# Interface changes in an antibody Fv designed against PRTRC system protein C

The target is bacterial PRTRC system protein C: MAIQTTTLTRSFSYGGMTLPDPGKSLSLEDVRDVYAAAYPELVSASIEGPEKRGDNLIYTFKKGVGTKG

The starting Fv, with VH and VL each numbered sequentially: VH: EVQLVESGGGLVQPGGSLRLSCAASGFTGRELFMNWVRQAPGKGLEWVGEIISLKKGNTTHYAESVKGRFTISRDDSKNSLYLQMNSLKTEDTAVYYCARMELVPGSGGLATWVMDPWGQGTTVTVSS VL: DIVMTQTPLSLSVTPGQPASISCKSSQSLDHPVLPPLLNWVLQKPGQSPQRLIYEASNRASGVPDRFSGSGSGTDFTLKISRVEAEDVGVYYCMQGDVPYTFGQGTKLEIK

Structure prediction before any mutation:
């Protein structure tokens, strides 16, 4: 039995910029580490969201938030 | 100026092993997202694999044609990328390029990954 | 794997004339919020590949405006409005989702 579902995609936001998903298999924290190469302040950023926009989930990186509990 | 220089190519017999190196210079930080691409004589480009260098460790992905035989690694202290090739076949004969993924501005406040720059390549010949 | 099919595989053009290269993907490259991840790469004789077009239609830095890219879904096109001698080489399309795949290449020669 096949279940027809709409496939959700991911994208990421930082500083008003939209960033593509570098790999579906990467955890949210792995994606943060990838983008920290271009934006070093993201090394310790928190990850907020998702916010749904159509069939796309937007996750937002916020710098300067301390360690998550 | 960002530069990539491959080395370590040569002549090897089928079943043999060879390790390629890619030295990176001109980067302002650790290069996290790197690729190997190869080109057989007179043929097109074929992606070999990628390495994504994460805080928790490296993540690698490989083309099916090389999976289990090739291993991509890096040495952050030398800003160097390696391709270990084992169980080589004549079909592996090619020029091997390393290439970086660069994040560039796209349209409308978007960013995208582009494969740039490419090294000059190193030649591997697998022959009896 | 997404198969990329280029046509023609070879093109011989008189200087000053236009050229057009087609690239078709086996699956749609459309994305809900991003442009298609379709790239064009040029390999000039004796050189390593260099980027030409990204996101289907954006010219890389230093690429002359006689080069243009277009397309969506499964159908993409690279056009050169007036071919010059320096444009000789092999043009590859590449889709940007792992595993990355290239078209077979289109060799452009001057007649």
């Amino acid at each position: 039995m096949a279940i027809q579902t709409t496939t959700l995609t991911r994208s990421f936001s930082y500083g008003g910029m939209t960033l593509p998903d570098p790999g579906k298999s990467l955890s949210l924290e792995d994606v943060r580490d990838v983008y920290a190469a271009a934006y070093p302040e993201l090394v310790s950023a928190s990850i907020e969201g998702p916010e749904k926009r159509g069939d796309n989930l937007i996750y937002t990186f916020k710098k300067g938030v301390g360690t998550k509990g | 100026e960002v530069q990539l220089v491959e080395s370590g190519g040569g002549l090897v017999q089928p079943g043999g092993s060879l390790r390629l190196s890619c030295a990176a210079s001109g980067f302002t930080g650790r290069e996290l997202f790197m690729n190997w691409v190869r080109q057989a004589p007179g043929k097109g480009l074929e992606w070999v694999g990628e390495i994504i260098s994460l805080k928790k460790g490296n993540t690698t992905h490989y083309a099916e044609s090389v999976k289990g035989r090739f291993t991509i690694s890096r040495d952050d202290s030398k800003n160097s990328l390696y391709l270990q090739m084992n169980s080589l076949k004549t079909e592996d004969t090619a020029v091997y390029y390393c290439a970086r993924m660069e994040l560039v501005p796209g349209s409308g406040g978007l960013a995208t990954w582009v494969m740039d720059p490419w090294g000059q390549g190193t030649t591997v010949t697998v022959s009896s | 794997d997404i198969v990329m099919t280029q046509t023609p595989l070879s093109l011989s053009v008189t200087p000053g004339q236009p050229a057009s290269i087609s690239c078709k993907s086996s699956q749609s490259l459309d994305h809900p919020v991003l442009p298609p991840l379709l790239n064009w790469v040029l390999q000039k004789p004796g050189q390593s590949p260099q980027r030409l077009i990204y996101e289907a239609s954006n010219r890389a830095s230093g690429v002359p405006d006689r080069f243009s890219g277009s397309g969506s879904g499964t159908d993409f096109t690279l056009k050169i409005s007036r071919v010059e001698a320096e444009d000789v080489g092999v043009y590859y399309c590449m889709q940007g989702d792992v595993p990355y795949t290239f078209g077979q290449g289109t060799k452009l020669e001057i007649k």

All structures and effects reported here come from computational prediction, not from measurement.

## 1. VL H31T and P32N

Together, VL H31T and P32N are expected to lower affinity sharply. In the starting design, the first incumbent, these CDR-L1 residues rest against target T9 and N56, respectively. Small polar side chains may fill that space less well than the two rings, but the mutant cannot be reliably placed on the target.

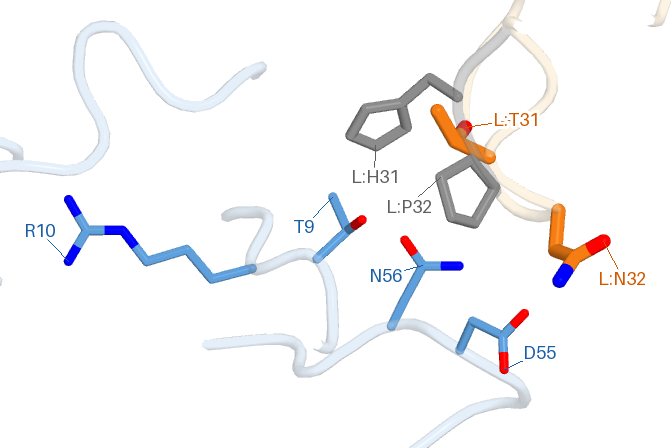
VL H31T and P32N near target T9 and N56, with old side chains gray, new ones orange and target residues blue. Only one of the repeated predictions is pictured each time, with dashes for its possible hydrogen bonds; the text goes by what most predictions agree on, which may be fewer bonds.

## 2. VH L32H and W113S

If VH L32H and W113S are made, the incumbent is predicted to remain by far the better binder. VH L32 meets target A37, while VH W113 covers target V34 and Y35 and hydrogen-bonds to the latter. Losing this nonpolar surface is a plausible cause, although the mutant's binding geometry is uncertain and the changes cannot be separated.

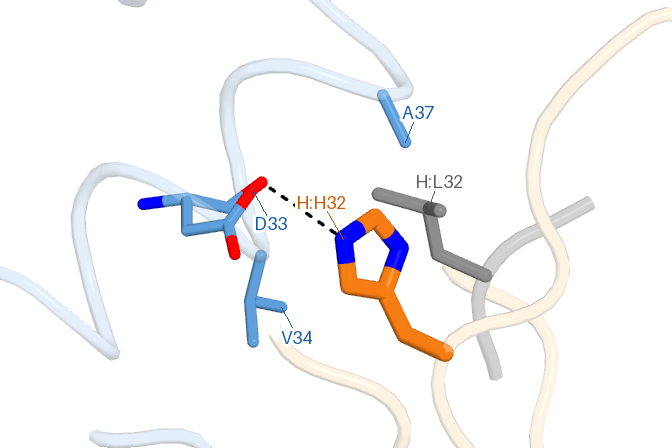
VH L32H beside target D33, V34 and A37.

## 3. VL D97W

Modelling VL D97W suggests poorer binding. The CDR-L3 aspartate only grazes target K24. A bulky indole may be hard to accommodate there, but no dependable model of the mutant complex emerges to show it.

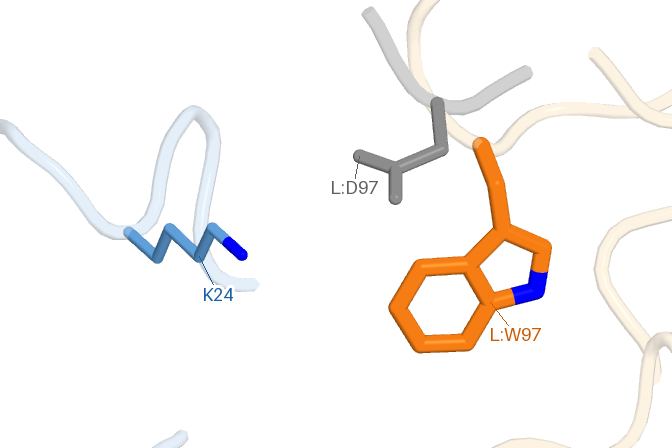
VL D97W beside target K24.

## 4. VL H31S

With VL H31S, predicted binding drops. Serine may be too short to replace the histidine against target T9, though the mutant's placement is unresolved. This position evidently matters even when VL P32 is retained.

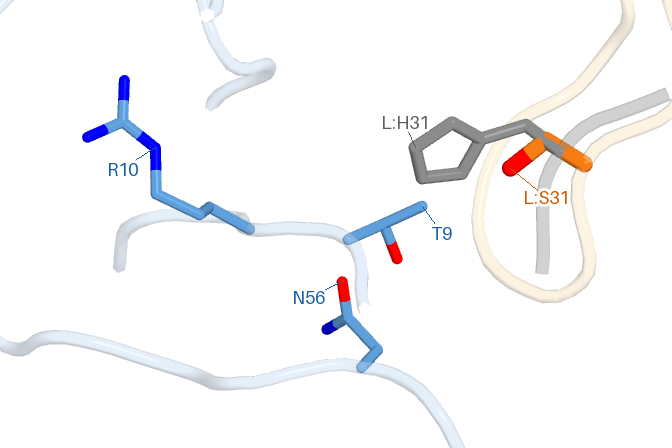
VL H31S laid onto the incumbent's pose, near target T9, R10 and N56.

## 5. VH T112N

VH T112N is expected to leave affinity about intact. Threonine and asparagine both lie at the fringe of target P20, so this CDR-H3 side chain probably contributes little directly. The incumbent keeps threonine.

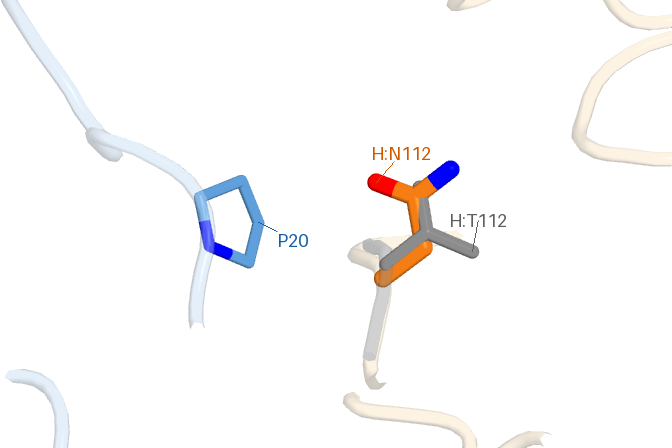
VH T112N beside target P20.

## 6. VL D97P

If VL D97P is made, the mutant is predicted to roughly match the incumbent, which is retained. The faint contact with target K24 disappears, and VH L32 gains contact with target V34. The acid appears dispensable here, suggesting that the earlier tryptophan suffers from its bulk more than from the lost charge.

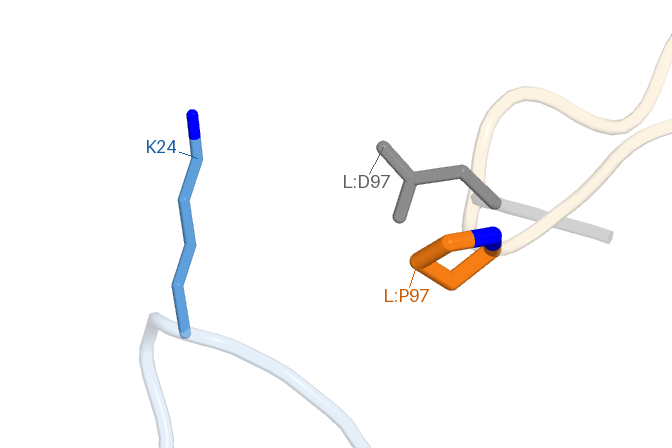
VL D97P beside target K24.

## 7. VL P32L

Modelling VL P32L points to weaker binding. The proline sits against target N56, and the leucine mutant has no trustworthy bound arrangement. Since leucine is also nonpolar, proline's compact shape or its restraint on CDR-L1 may be what counts.

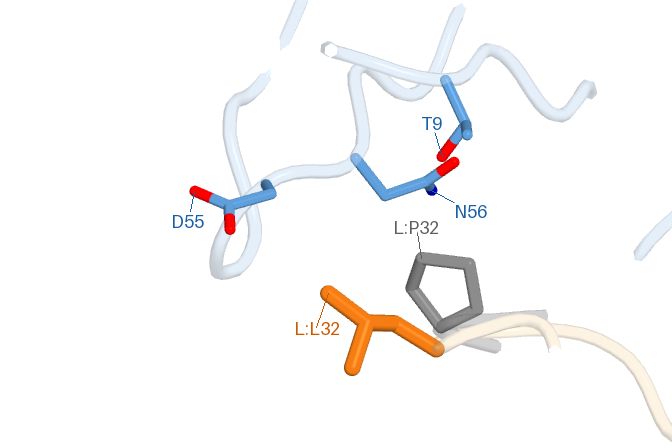
VL P32L laid onto the incumbent's pose, near target T9, D55 and N56.

## 8. VH L32P

Given VH L32P, predicted binding rises greatly, and the mutant becomes the incumbent. Proline keeps leucine's contact with target A37. Nearby, VH R30 now also meets A37 and engages target D33 through a salt bridge and a hydrogen bond to its backbone. Proline plausibly holds CDR-H1 in a shape that presents the arginine to this target helix.

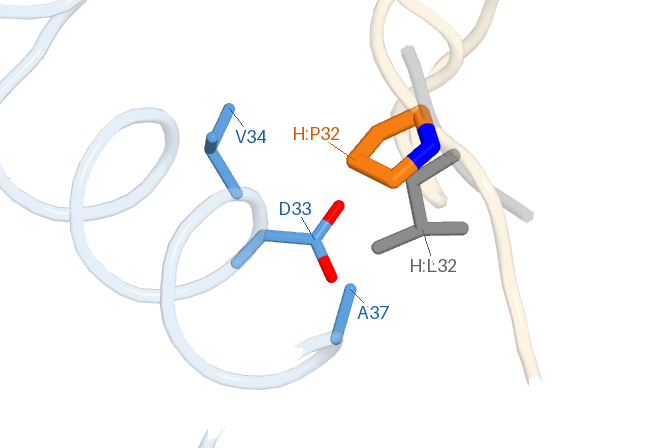
VH L32P beside target D33, V34 and A37.

## 9. VH R30G

VH R30G is expected to lower affinity. Lacking a side chain, glycine loses both bonds to target D33 and scarcely reaches target A37. The hydrogen bond from VH H61 to target S25 also goes. A new contact between VH P32 and target V34 apparently does not compensate.

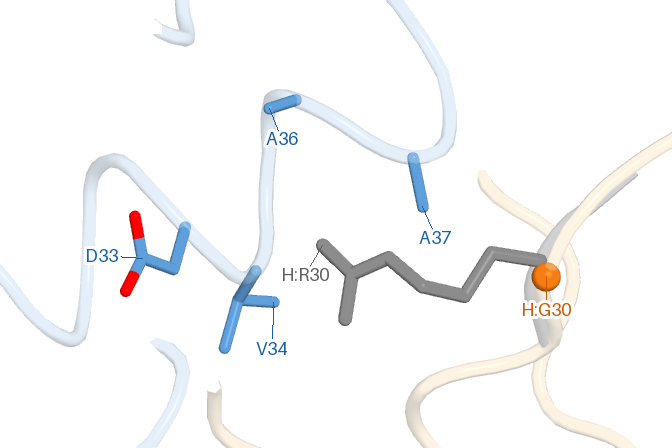
VH R30G beside target D33 and A37.

## 10. VH R30V and VL H31N

If VH R30V and VL H31N are combined, the incumbent is predicted to stay much the better binder. Valine cannot reproduce the arginine's bonds to target D33, whereas VL position 31 only skims target T9 and N56 before and after. The arginine is thus the likelier loss, though neither change is isolated. The decline comes despite a new salt bridge from VL D97 to target K24 and contact between VL V33 and target N56.

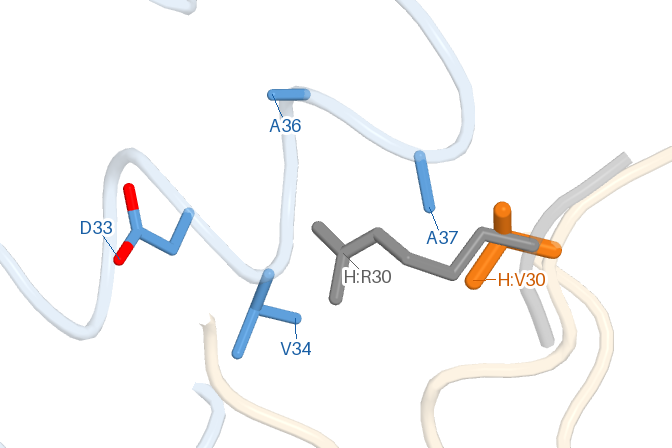
VH R30V beside target D33 and A37.

## 11. VH L54M and VL L34I

Modelling VH L54M with VL L34I suggests poorer binding. Methionine keeps target D30 and adds target L26 and V34, and VH I52 also gains L26. The VL isoleucine holds target P20 but gives up target T18. That loss or methionine's flexibility could be responsible, but the contacts do not settle the cause.

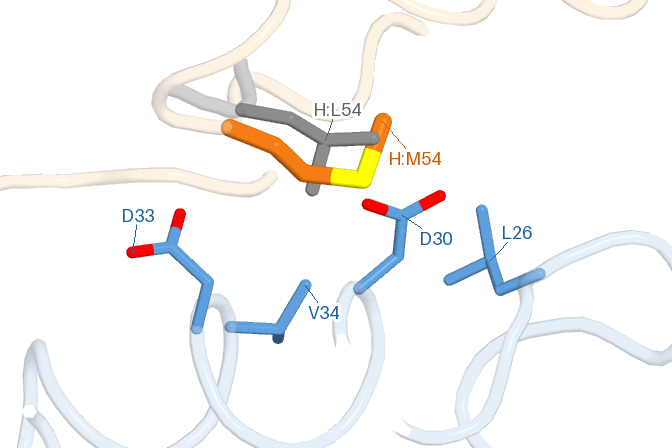
VH L54M beside target L26, D30 and V34.

## 12. VH I52R

With VH I52R, predicted binding drops steeply. The CDR-H2 isoleucine lies loosely among target P22, L26 and V34. A long, charged side chain probably suits this nonpolar patch badly, although the mutant complex is too uncertain to interpret.

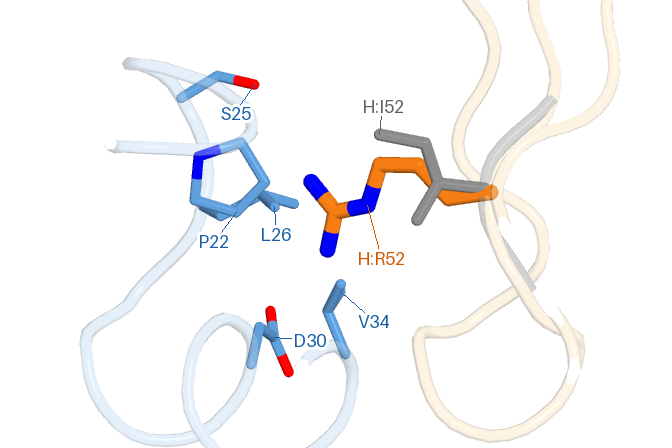
VH I52R laid onto the incumbent's pose, near target P22, L26 and V34.

## 13. VH F33M and A111M

VH F33M and A111M are jointly expected to raise affinity, and both are carried forward. VH position 33 stays against target P22. VH M111 preserves the backbone hydrogen bond to target T18, and its longer side chain reaches the flanking M17 and L19. Covering these nonpolar strand residues may explain the gain, but the credit belongs to the pair.

Elsewhere, VH P32, I52 and W113 gain target V34, L26 and P20, respectively, while VL L34 loses target T18.

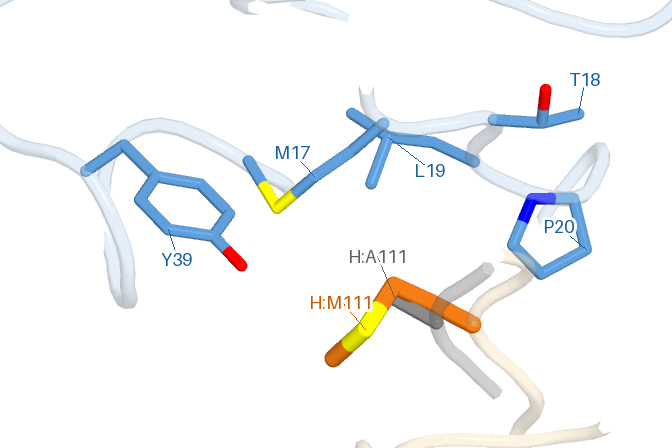
VH A111M beside target M17, T18 and L19.

## 14. VH R30Y

If VH R30Y is made, the incumbent is predicted to bind far better than the mutant. Tyrosine still lies against target A37 but forms neither bond to target D33, and VL H31 loses a hydrogen bond to target T9. Alongside glycine and valine, this implies that the position needs arginine's charge and hydrogen bonding, which bulk cannot replace.

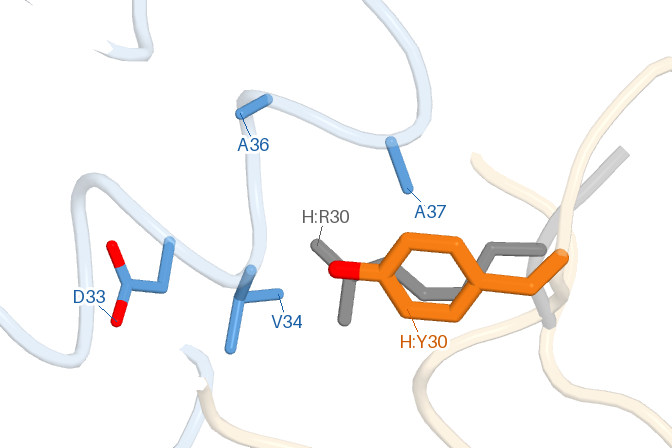
VH R30Y beside target D33 and A37.

## 15. VH M111L and W113Y

Modelling VH M111L with W113Y indicates weaker binding. Leucine trades target M17 for Y39. Tyrosine trades target V34 for P22 and loses the hydrogen bond to target Y35. Hydrogen bonds from VH G109 to target T18 and from VL H31 to target T9 also vanish, although VH L103 gains target P20. Despite their conservative chemistry, the changes together seem to shift how CDR-H3 sits.

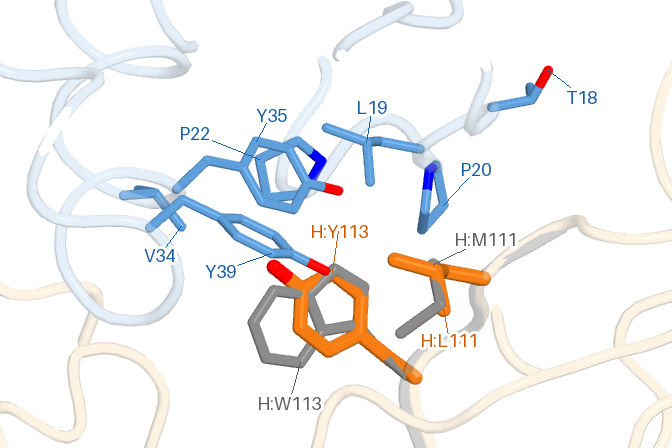
VH M111L and W113Y among target T18, L19, P22, V34, Y35 and Y39.

## 16. VH L110T

Given VH L110T, predicted binding rises, making this mutant the incumbent. Threonine has less contact with target T18 than leucine does, while VL L34 regains that residue and VL V33 moves from target N56 to R53. VH W113 loses target P20, and VL P32 loses target D55. A smaller, β-branched residue may favor an extended backbone beside the target strand, but these mixed shifts offer no clear explanation.

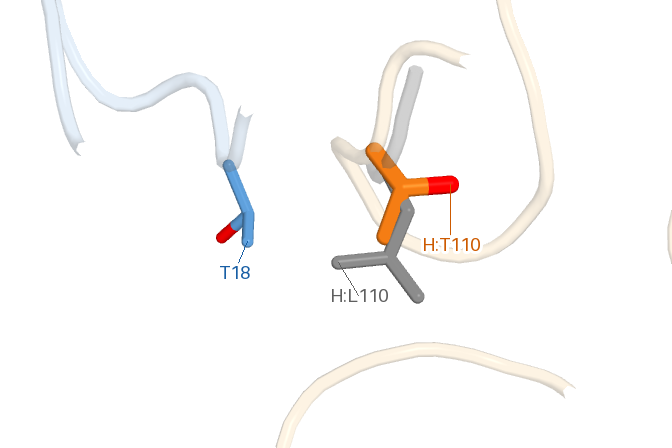
VH L110T beside target T18.

## 17. VH L54I

VH L54I is expected to leave affinity essentially unchanged, and leucine stays. Both isomers lean on target D30, so branching seems to matter little when size and nonpolar character are preserved.

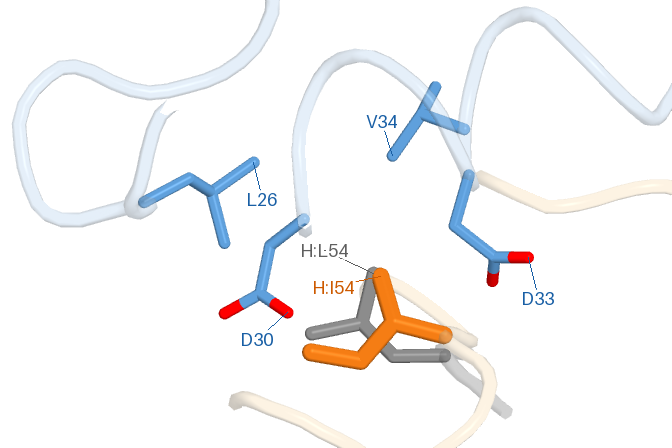
VH L54I beside target L26 and D30.

## 18. VH L103D and VL V33Y

If VH L103D and VL V33Y are introduced, the incumbent is predicted to remain the far stronger binder. Aspartate gives up leucine's contact with target Y35 and only brushes target A38 and Y39. The VL tyrosine adds a hydrogen bond to target R53 and spreads onto target N56 and I58. Placing a charge by the aromatic patch is the likelier penalty, though the tyrosine's own effect is unknown.

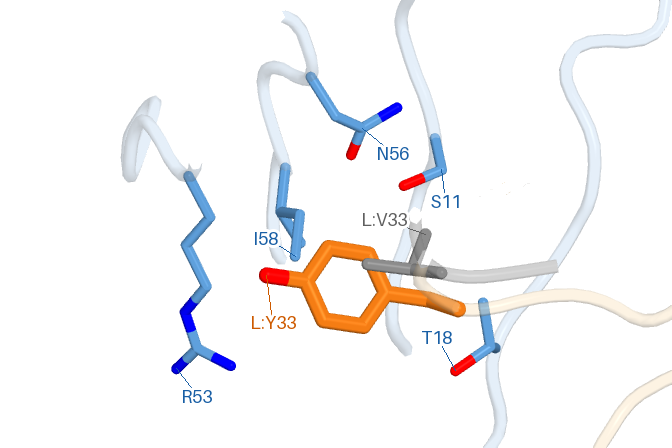
VL V33Y beside target R53, N56 and I58.

## Final design and target preferences

The best design carries VH L32P, F33M, A111M and L110T, and is predicted to bind far better than the start, with a confidently modelled interface.

Its sequence is: VH: EVQLVESGGGLVQPGGSLRLSCAASGFTGREPMMNWVRQAPGKGLEWVGEIISLKKGNTTHYAESVKGRFTISRDDSKNSLYLQMNSLKTEDTAVYYCARMELVPGSGGTMTWVMDPWGQGTTVTVSS VL: DIVMTQTPLSLSVTPGQPASISCKSSQSLDHPVLPPLLNWVLQKPGQSPQRLIYEASNRASGVPDRFSGSGSGTDFTLKISRVEAEDVGVYYCMQGDVPYTFGQGTKLEIK

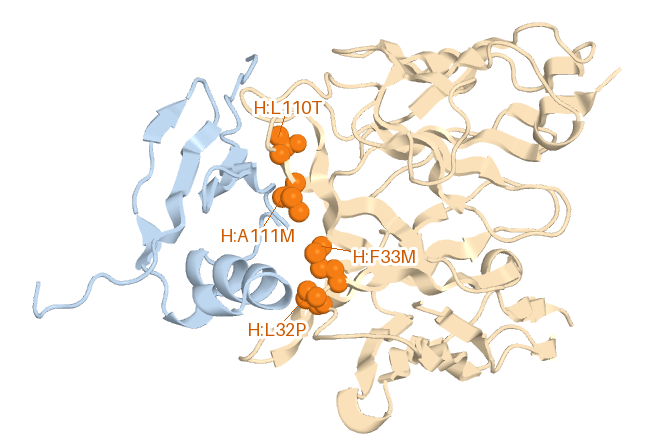
The final complex, with the target pale blue, the binder pale orange and side chains that differ from the start as orange spheres.

Along the target helix, the predictions favor arginine at VH 30 to pair with target D33, supported by proline at VH 32. VH K56 supplies a salt bridge to target D30, beside leucine or isoleucine at VH 54, and the hydrophobic VH L103 and W113 cover target Y35.

At the target strand, they favor backbone hydrogen bonds from VH G109 and M111 to target T18, with threonine preferred to leucine at VH 110. Methionines at VH 111 and 33, assessed as a pair, cover target M17 and L19 and target P22, respectively. VL H31 and P32 are best kept against target T9 and N56.

The predictions disfavor replacing VH R30 or either of those CDR-L1 rings, and placing arginine at VH 52 or tryptophan at VL 97. On the weaker evidence of paired changes, they also argue against a smaller residue at VH 113 or an acid at VH 103.